# Side-chain substitutions in a minibinder directed at SdhE

The site on FAD assembly factor SdhE from Rhodospirillaceae posed a problem of mixed chemistry. Nonpolar side chains lay among acidic and basic ones, across helices, loops and the C-terminal tail, so a binder had to cover a greasy surface while accommodating charges of both signs. All structures and changes in binding described here came from computation, not experiment.

Target sequence: MDLAALPPRRKRTLYRAQHRGMKEADIFIGAFAVDRLETMTDDQHDRFEALLEEHDADIMDWIMGRAEPPVAYRTDVMDMLRTFKLHP

Starting 93-residue minibinder: SLEEKVEEALESLREAERGEIYDSRYILYLKVLAKMRLRDEVPREVYERFDRVMSRYYYEYKRNGRLSRRSVIRLRRATMRFLERGLREIRAQ

Co-folded model of the target and the binder:
Amino acid sequence: MDLAALPPRRKRTLYRAQHRGMKEADIFIGAFAVDRLETMTDDQHDRFEALLEEHDADIMDWIMGRAEPPVAYRTDVMDMLRTFKLHP
Amino acid sequence: SLEEKVEEALESLREAERGEIYDSRYILYLKVLAKMRLRDEVPREVYERFDRVMSRYYYEYKRNGRLSRRSVIRLRRATMRFLERGLREIRAQ
Repeated sequence: MDLAALPPRRKRTLYRAQHRGMKEADIFIGAFAVDRLETMTDDQHDRFEALLEEHDADIMDWIMGRAEPPVAYRTDVMDMLRTFKLHP
Repeated sequence: SLEEKVEEALESLREAERGEIYDSRYILYLKVLAKMRLRDEVPREVYERFDRVMSRYYYEYKRNGRLSRRSVIRLRRATMRFLERGLREIRAQ
């Protein structure tokens, strides 16, 4: 990822994704953002940004499939998070 | 299925060991998945021990921007043992 090339709003989103209160969310969501944020459409970015307002434990439960997300978050971005795999 | 995901994670760790991969982000990512998936599948004391001991590696990473090679090896081994215990618990149901 080229951090210098990101628009300011997306830089803010990247920062928020990488600085979570929960260790697990910090690692998982941070890695996802590093991998996908630069290539998101504006609509995907809006959905991701909104999701980051929710509590970390809830987000992780939705990603891991332990709870169903609210209808507002049943989106392509949630599908991307649910299928995300980091590769070495 | 949960069993399949645990088996996949174990194979990923074995592949990393064989390939001598010491990527800090990757091992922490695999540890996070193991912890989240097995929270309710192992005895509480097993889970809490894994969480407490492994949190030190998270803070090492946050402080230094990386884990030492020795830390990666130790975290990988601990994560593999945790996943193996979880797999035994799932299969015993």

Binder helix 2 lay across the site, with Y26 and Y29 at the target's tail and L28, V32, L33 and M36 along a surface that included target I27, F28 and M64. Binder helix 3 faced target K23, E24, D26 and I27. Each variant was made from the running best, initially this design, and compared with it.

## 1. L28->I + Y58->A

L28->I + Y58->A was predicted to weaken binding greatly. Binder Y58 had rested against target K23 and I27 and hydrogen-bonded to D26, whereas alanine made no lasting contact. Binder Y61 also lost target I27, although I28 still reached it. The shortened side chain at 58 was a plausible cause, but its effect was not isolated.

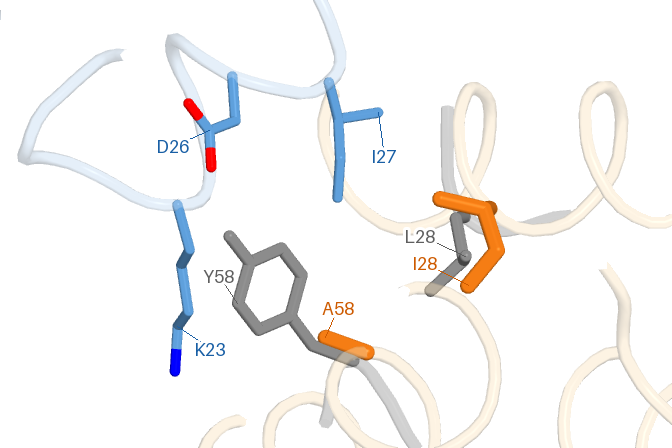
Binder Y58->A and L28->I beside target K23, D26 and I27, with old side chains gray, new ones orange and target residues blue. Throughout, dashed lines are the polar contacts of just the one model drawn; some don't hold up in repeat predictions, and the text doesn't count them.

## 2. I21->D + M36->F

The pair I21->D + M36->F was predicted to be severely damaging. Binder D21 still met target P88, and F36 kept the methionine's partners, target M22, E24, M60, M64 and R66. Elsewhere, binder D40 gained a salt bridge to target R66 and binder M54 reached target E24, while binder Y61 left target I27. These contacts did not explain the loss.

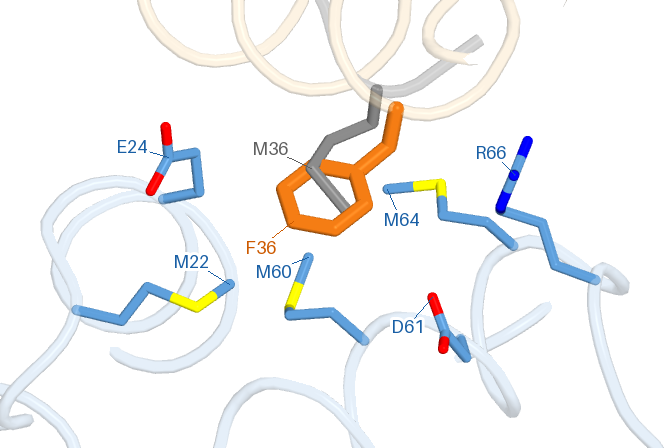
Binder M36->F among target M22, E24, M60, M64 and R66.

## 3. Y29->T + R39->D

With Y29->T + R39->D, binding was predicted to weaken sharply. Binder Y29 had lain against target F28, F84, K85 and L86, hydrogen-bonding to the backbone of F84 and L86. Binder R39 had sat near the like-charged target R66, where an acid might seem suitable. The variant could not be placed reliably on the target, so its contacts were unknown.

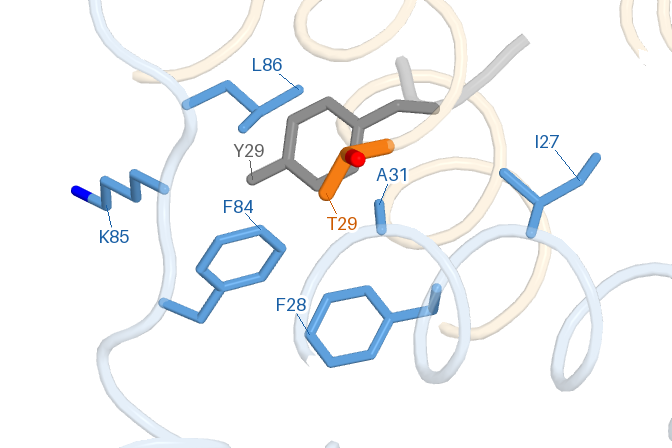
Binder Y29->T with target F28, F84, K85 and L86.

## 4. E8->R + Y29->K

Combining E8->R + Y29->K was predicted to be highly damaging. Charge reversal at binder position 8 removed a salt bridge to target K85. Binder K29 touched target F28, F84 and L86, but its backbone hydrogen bonding shifted to K85. Binder I21 and Y61 lost their contacts, while S55 gained a hydrogen bond to target K23. Both the broken charge pair and the missing ring may have contributed.

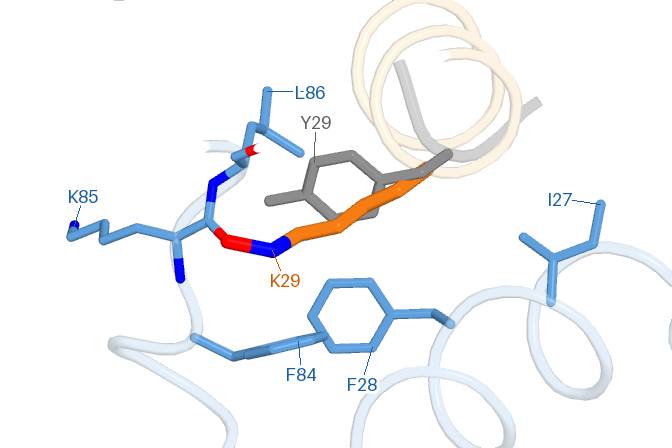
Binder Y29->K near target F28, F84, K85 and L86.

## 5. Y29->R + Y58->F

Predicted binding fell steeply with Y29->R + Y58->F. The substitutions put a charge where the binder's ring had met target F28 and F84, and removed the hydroxyl available to target D26. No dependable model of the complex emerged to distinguish their effects.

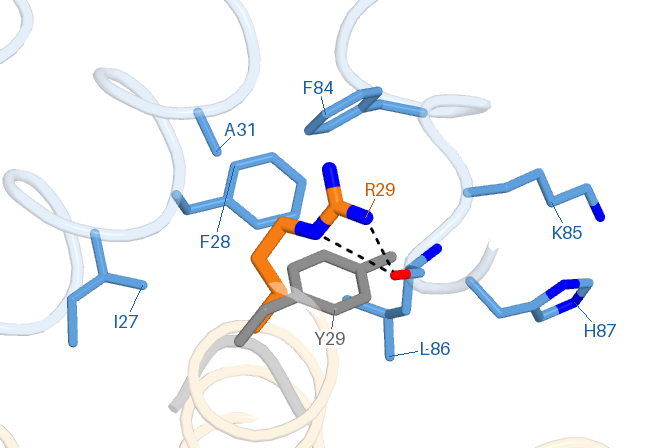
Binder Y29->R alongside target F28, F84, L86 and H87.

## 6. L28->M + Y29->R

L28->M + Y29->R was predicted to be very damaging. Binder M28 stayed on target I27, but R29 touched only target A31 and L86, giving up the phenylalanines and the backbone hydrogen bonds. Binder E8 and I21 also lost hold of the target's tail. A charged guanidinium group probably suited this nonpolar patch poorly.

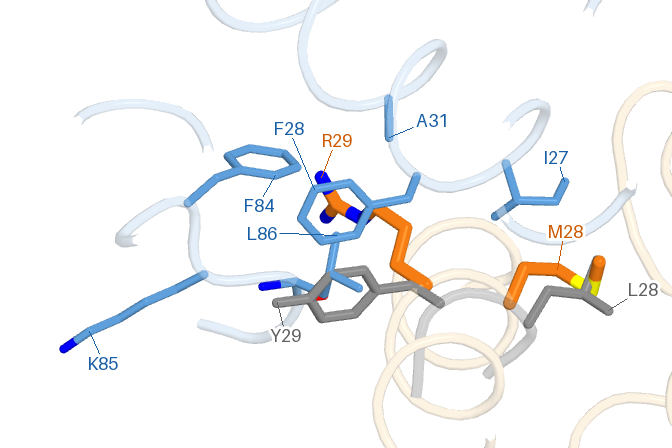
Binder Y29->R and L28->M with target I27, F28, A31, F84 and L86.

## 7. L28->I + Y29->N

The variant L28->I + Y29->N was predicted to bind far more weakly. Its position on the target was too uncertain for contacts to be read. A small, polar asparagine seemed unlikely to replace the ring against target F28 and F84, although altered branching at binder position 28 could also have mattered.

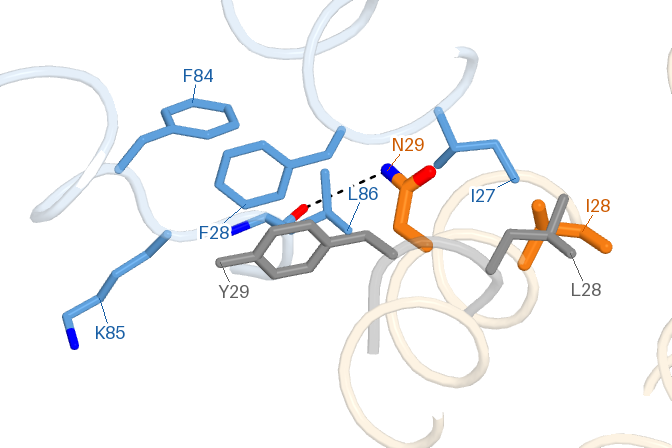
Binder Y29->N and L28->I near target I27, F28, F84 and L86.

## 8. D51->N

On its own, D51->N was predicted to strengthen binding. Binder D51 had placed a negative charge close to target E24, whereas the neutral, similarly sized asparagine only grazed it. Because no new bond appeared, relief of repulsion was the likely explanation. This variant became the running best.

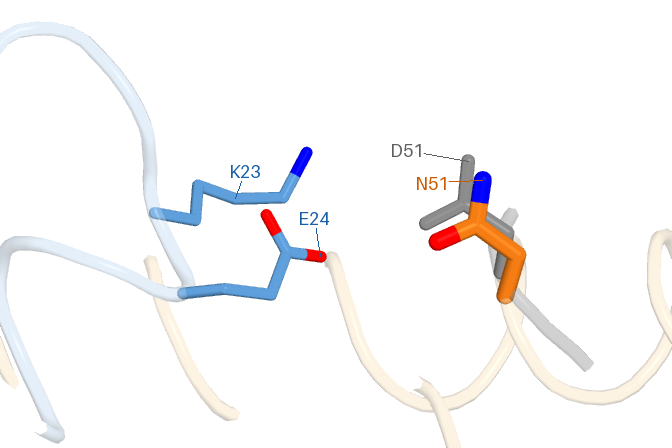
Binder D51->N beside target K23 and E24.

## 9. M36->Y + R37->Y

Together, M36->Y + R37->Y were predicted to be advantageous, and both were carried forward. Binder Y36 kept target E24, M60 and M64, lost M22, and leaned on R66 in place of the earlier backbone hydrogen bond. Binder Y37 met target M64, as arginine had.

The rings may have covered this methionine-rich surface better, but neither could be credited alone. Phenylalanine at 36 had accompanied a large loss in variant 2, so a ring there did not guarantee a gain.

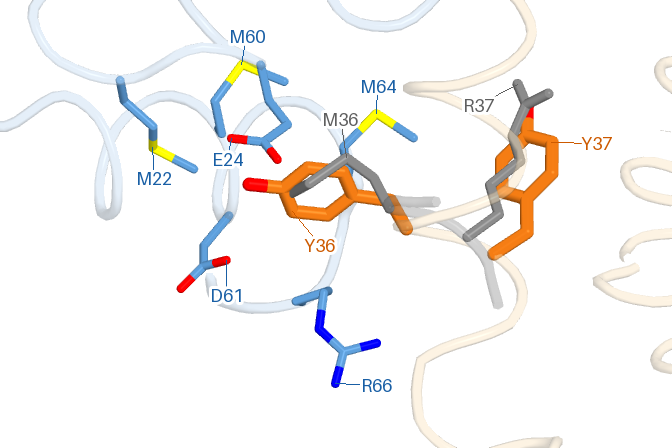
Binder M36->Y and R37->Y with target M22, E24, M60, M64 and R66.

## 10. K31->T + S55->D

Binding was predicted to strengthen with K31->T + S55->D, which became the running best. Binder S55 had scarcely reached target K23, but D55 lay against it and formed a salt bridge. Binder N51 gained a hydrogen bond to that lysine, and M54 settled against it.

Binder K35, however, came near the like charge of target K23 and lost its packing on E24, and binder Y61 left target I27. The gain probably arose around target K23, since binder position 31 had no persistent contact before or after, although an indirect effect remained possible.

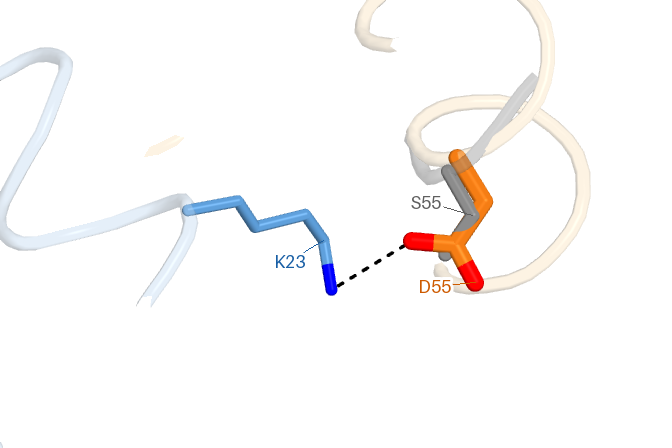
Binder S55->D next to target K23.

## 11. Y29->L

Y29->L was predicted to weaken binding. The binder's leucine retained target F28, F84 and L86 but lost K85 and the backbone hydrogen bonds. Nonpolar character alone was apparently insufficient, perhaps because a branched side chain covered less of the patch than a flat ring.

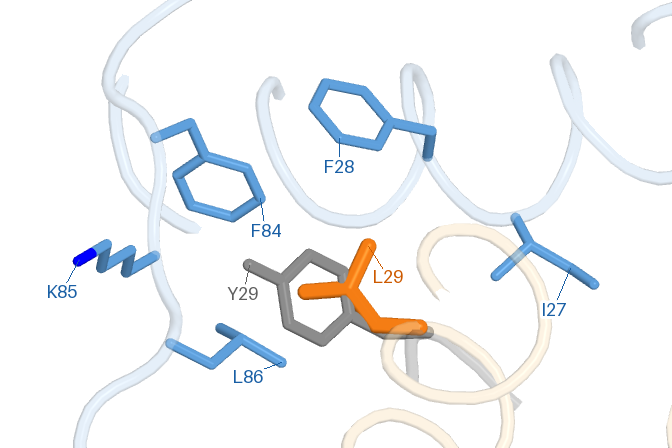
Binder Y29->L among target F28, F84, K85 and L86.

## 12. Y26->F + I73->R

The substitutions Y26->F + I73->R were predicted to be tolerated, with no clear gain, and were not kept. Binder F26 met target L86, H87 and P88 just as tyrosine had, suggesting that the hydroxyl was dispensable. Position 73, on binder helix 4, engaged the target in neither form.

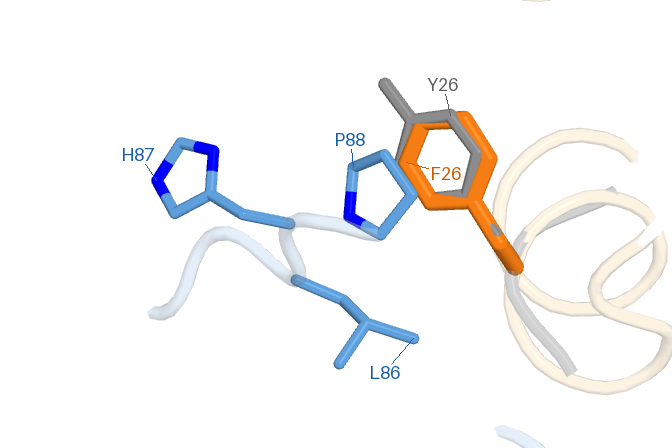
Binder Y26->F beside target L86, H87 and P88.

## 13. Y58->P

Y58->P left predicted binding about the same and was not adopted. Proline lost the hydrogen bond to target D26 but, unlike alanine in variant 1, still touched K23 and I27. Binder N51 and D55 loosened around target K23, while binder K35 moved away from that charge and, with M54, packed against target E24. Packing at 58 thus seemed to matter more than the hydrogen bond, although proline ordinarily strains a helix.

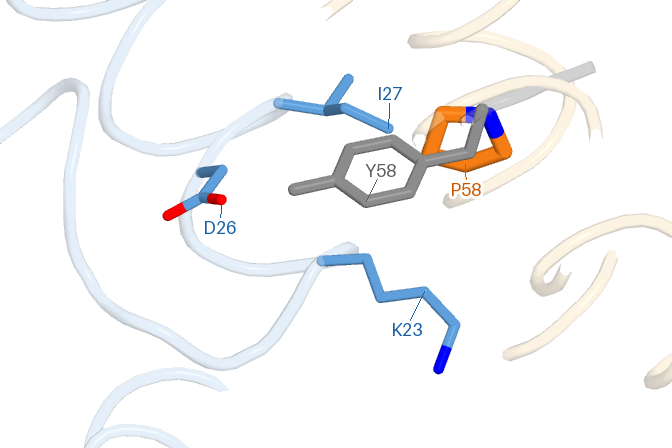
Binder Y58->P with target K23, D26 and I27.

## 14. I21->N + K62->R

I21->N + K62->R was predicted to be neutral, and the running best stood. N21, in a binder loop, only brushed target P88. Binder R62 preserved the salt bridge to target D26 and added a hydrogen bond to the backbone of Q18, while binder Y29 lost its bond to target F84. These changes were either minor or offset one another.

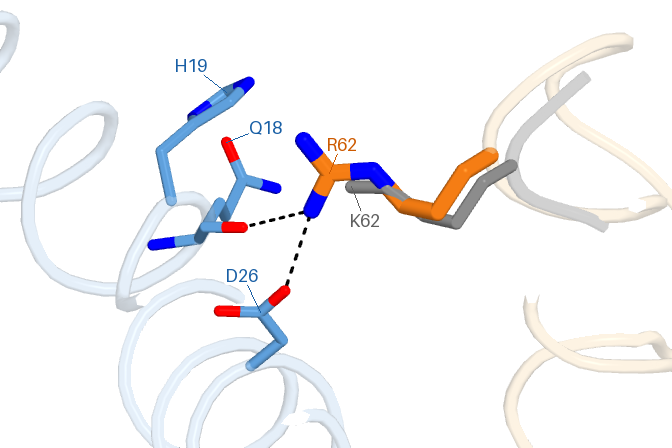
Binder K62->R near target Q18, H19 and D26.

## 15. I21->V + Y37->A

Little change in binding was predicted for I21->V + Y37->A, which was not retained. Binder V21 maintained contact with target P88, whereas A37 no longer reached target M64. The ring at 37 therefore appeared to contribute little, hinting that Y36 mattered more in variant 9.

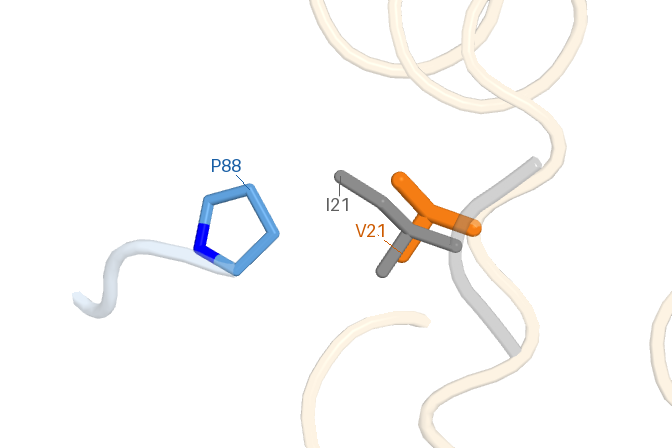
Binder I21->V next to target P88.

## 16. Y29->F

Y29->F was predicted to be tolerated, without displacing the running best. The binder's phenylalanine gave up the backbone hydrogen bonds yet still covered target F28, F84, K85 and L86. Leucine had lacked the same bonds and fared worse in the same background, so the aromatic ring appeared more important than the hydroxyl.

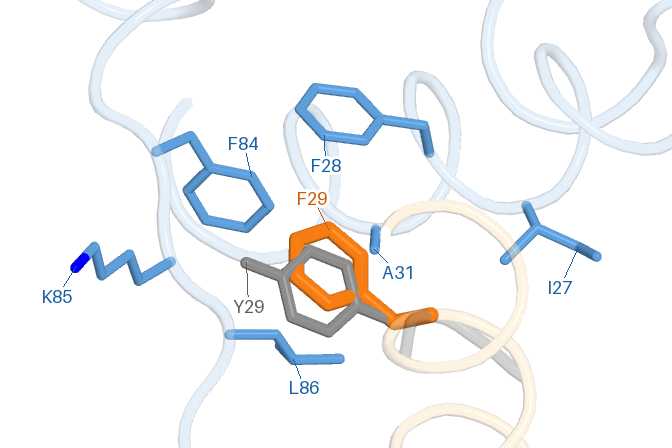
Binder Y29->F among target F28, F84, K85 and L86.

## 17. L33->S + K35->R

L33->S + K35->R was predicted to weaken binding drastically. Binder L33 had spanned target F28 and M64, and serine held neither. Binder R35 kept the lysine's salt bridge to target E24 and its proximity to K23. Binder Y29, Y36 and Y37 each lost some contact, despite new interactions from R25 and Y36. The missing nonpolar bulk at 33 was the likelier cause, though it was not tested alone.

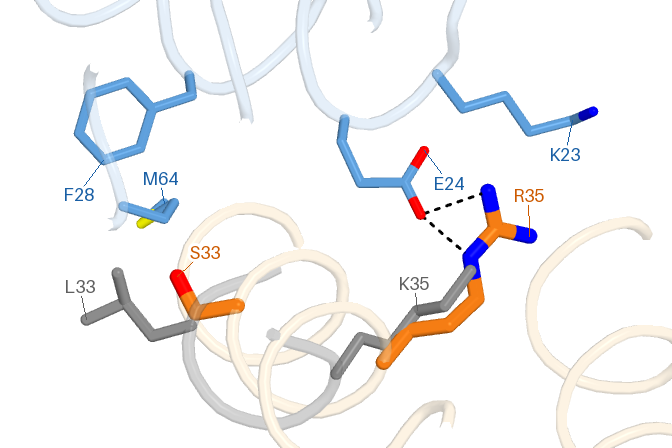
Binder K35->R and L33->S with target K23, E24, F28 and M64.

## 18. K35->Q + K62->T

Predicted binding was essentially unchanged by K35->Q + K62->T, and neither substitution was carried forward. Binder Q35 replaced the salt bridge to target E24 with a hydrogen bond and packing, and put no charge near K23. Binder T62 lost the salt bridge to target D26. Neither charge pair seemed essential, although reduced repulsion may have masked a cost.

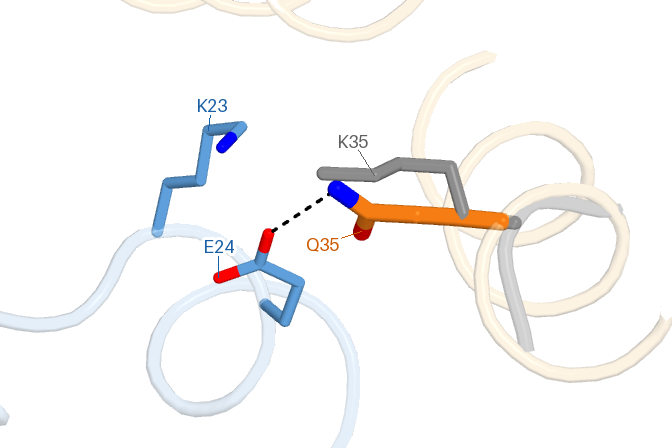
Binder K35->Q beside target K23 and E24.

## The overall best design and the target's preferences

Variant 10 was the best overall, carrying K31->T + M36->Y + R37->Y + D51->N + S55->D. It was predicted to bind far better than the starting design, and its interface was modelled with confidence.

Final sequence: SLEEKVEEALESLREAERGEIYDSRYILYLTVLAKYYLRDEVPREVYERFNRVMDRYYYEYKRNGRLSRRSVIRLRRATMRFLERGLREIRAQ

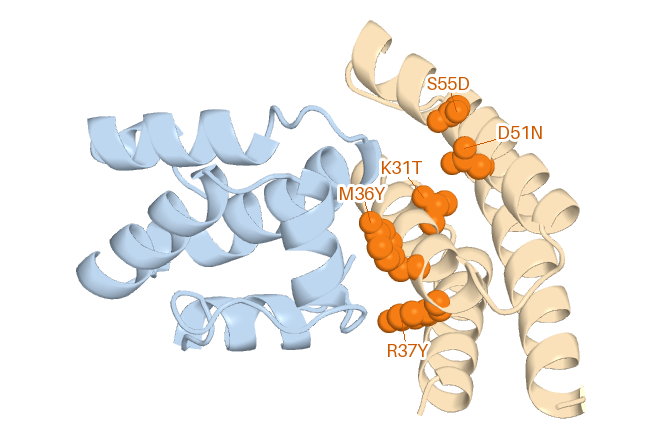
The whole final complex, with the target pale blue, the binder pale orange and side chains that differ from the start as orange spheres.

The predictions favored a nonpolar core on binder helix 2. Position 29 called for tyrosine or phenylalanine against target F28, F84, K85 and L86, and position 33 apparently needed a side chain like leucine between target F28 and M64. Tyrosines at 36 and 37 were favored as a pair near target M60 and M64, with 37 seemingly the less demanding. Binder L28 and V32 covered target I27, but their individual importance was not established.

On binder helix 3, the predictions favored a neutral amide at 51, probably an acid at 55 to pair with target K23, and a residue at 58 able to pack against target K23 and I27. Binder positions 21, 26, 35 and 62 accepted some variation. The choices to avoid, as far as the computed outcomes showed, were a nonaromatic residue at 29, an acid at 51 beside target E24 and, on the evidence of paired substitutions, side chains at 33 or 58 that no longer reached the target.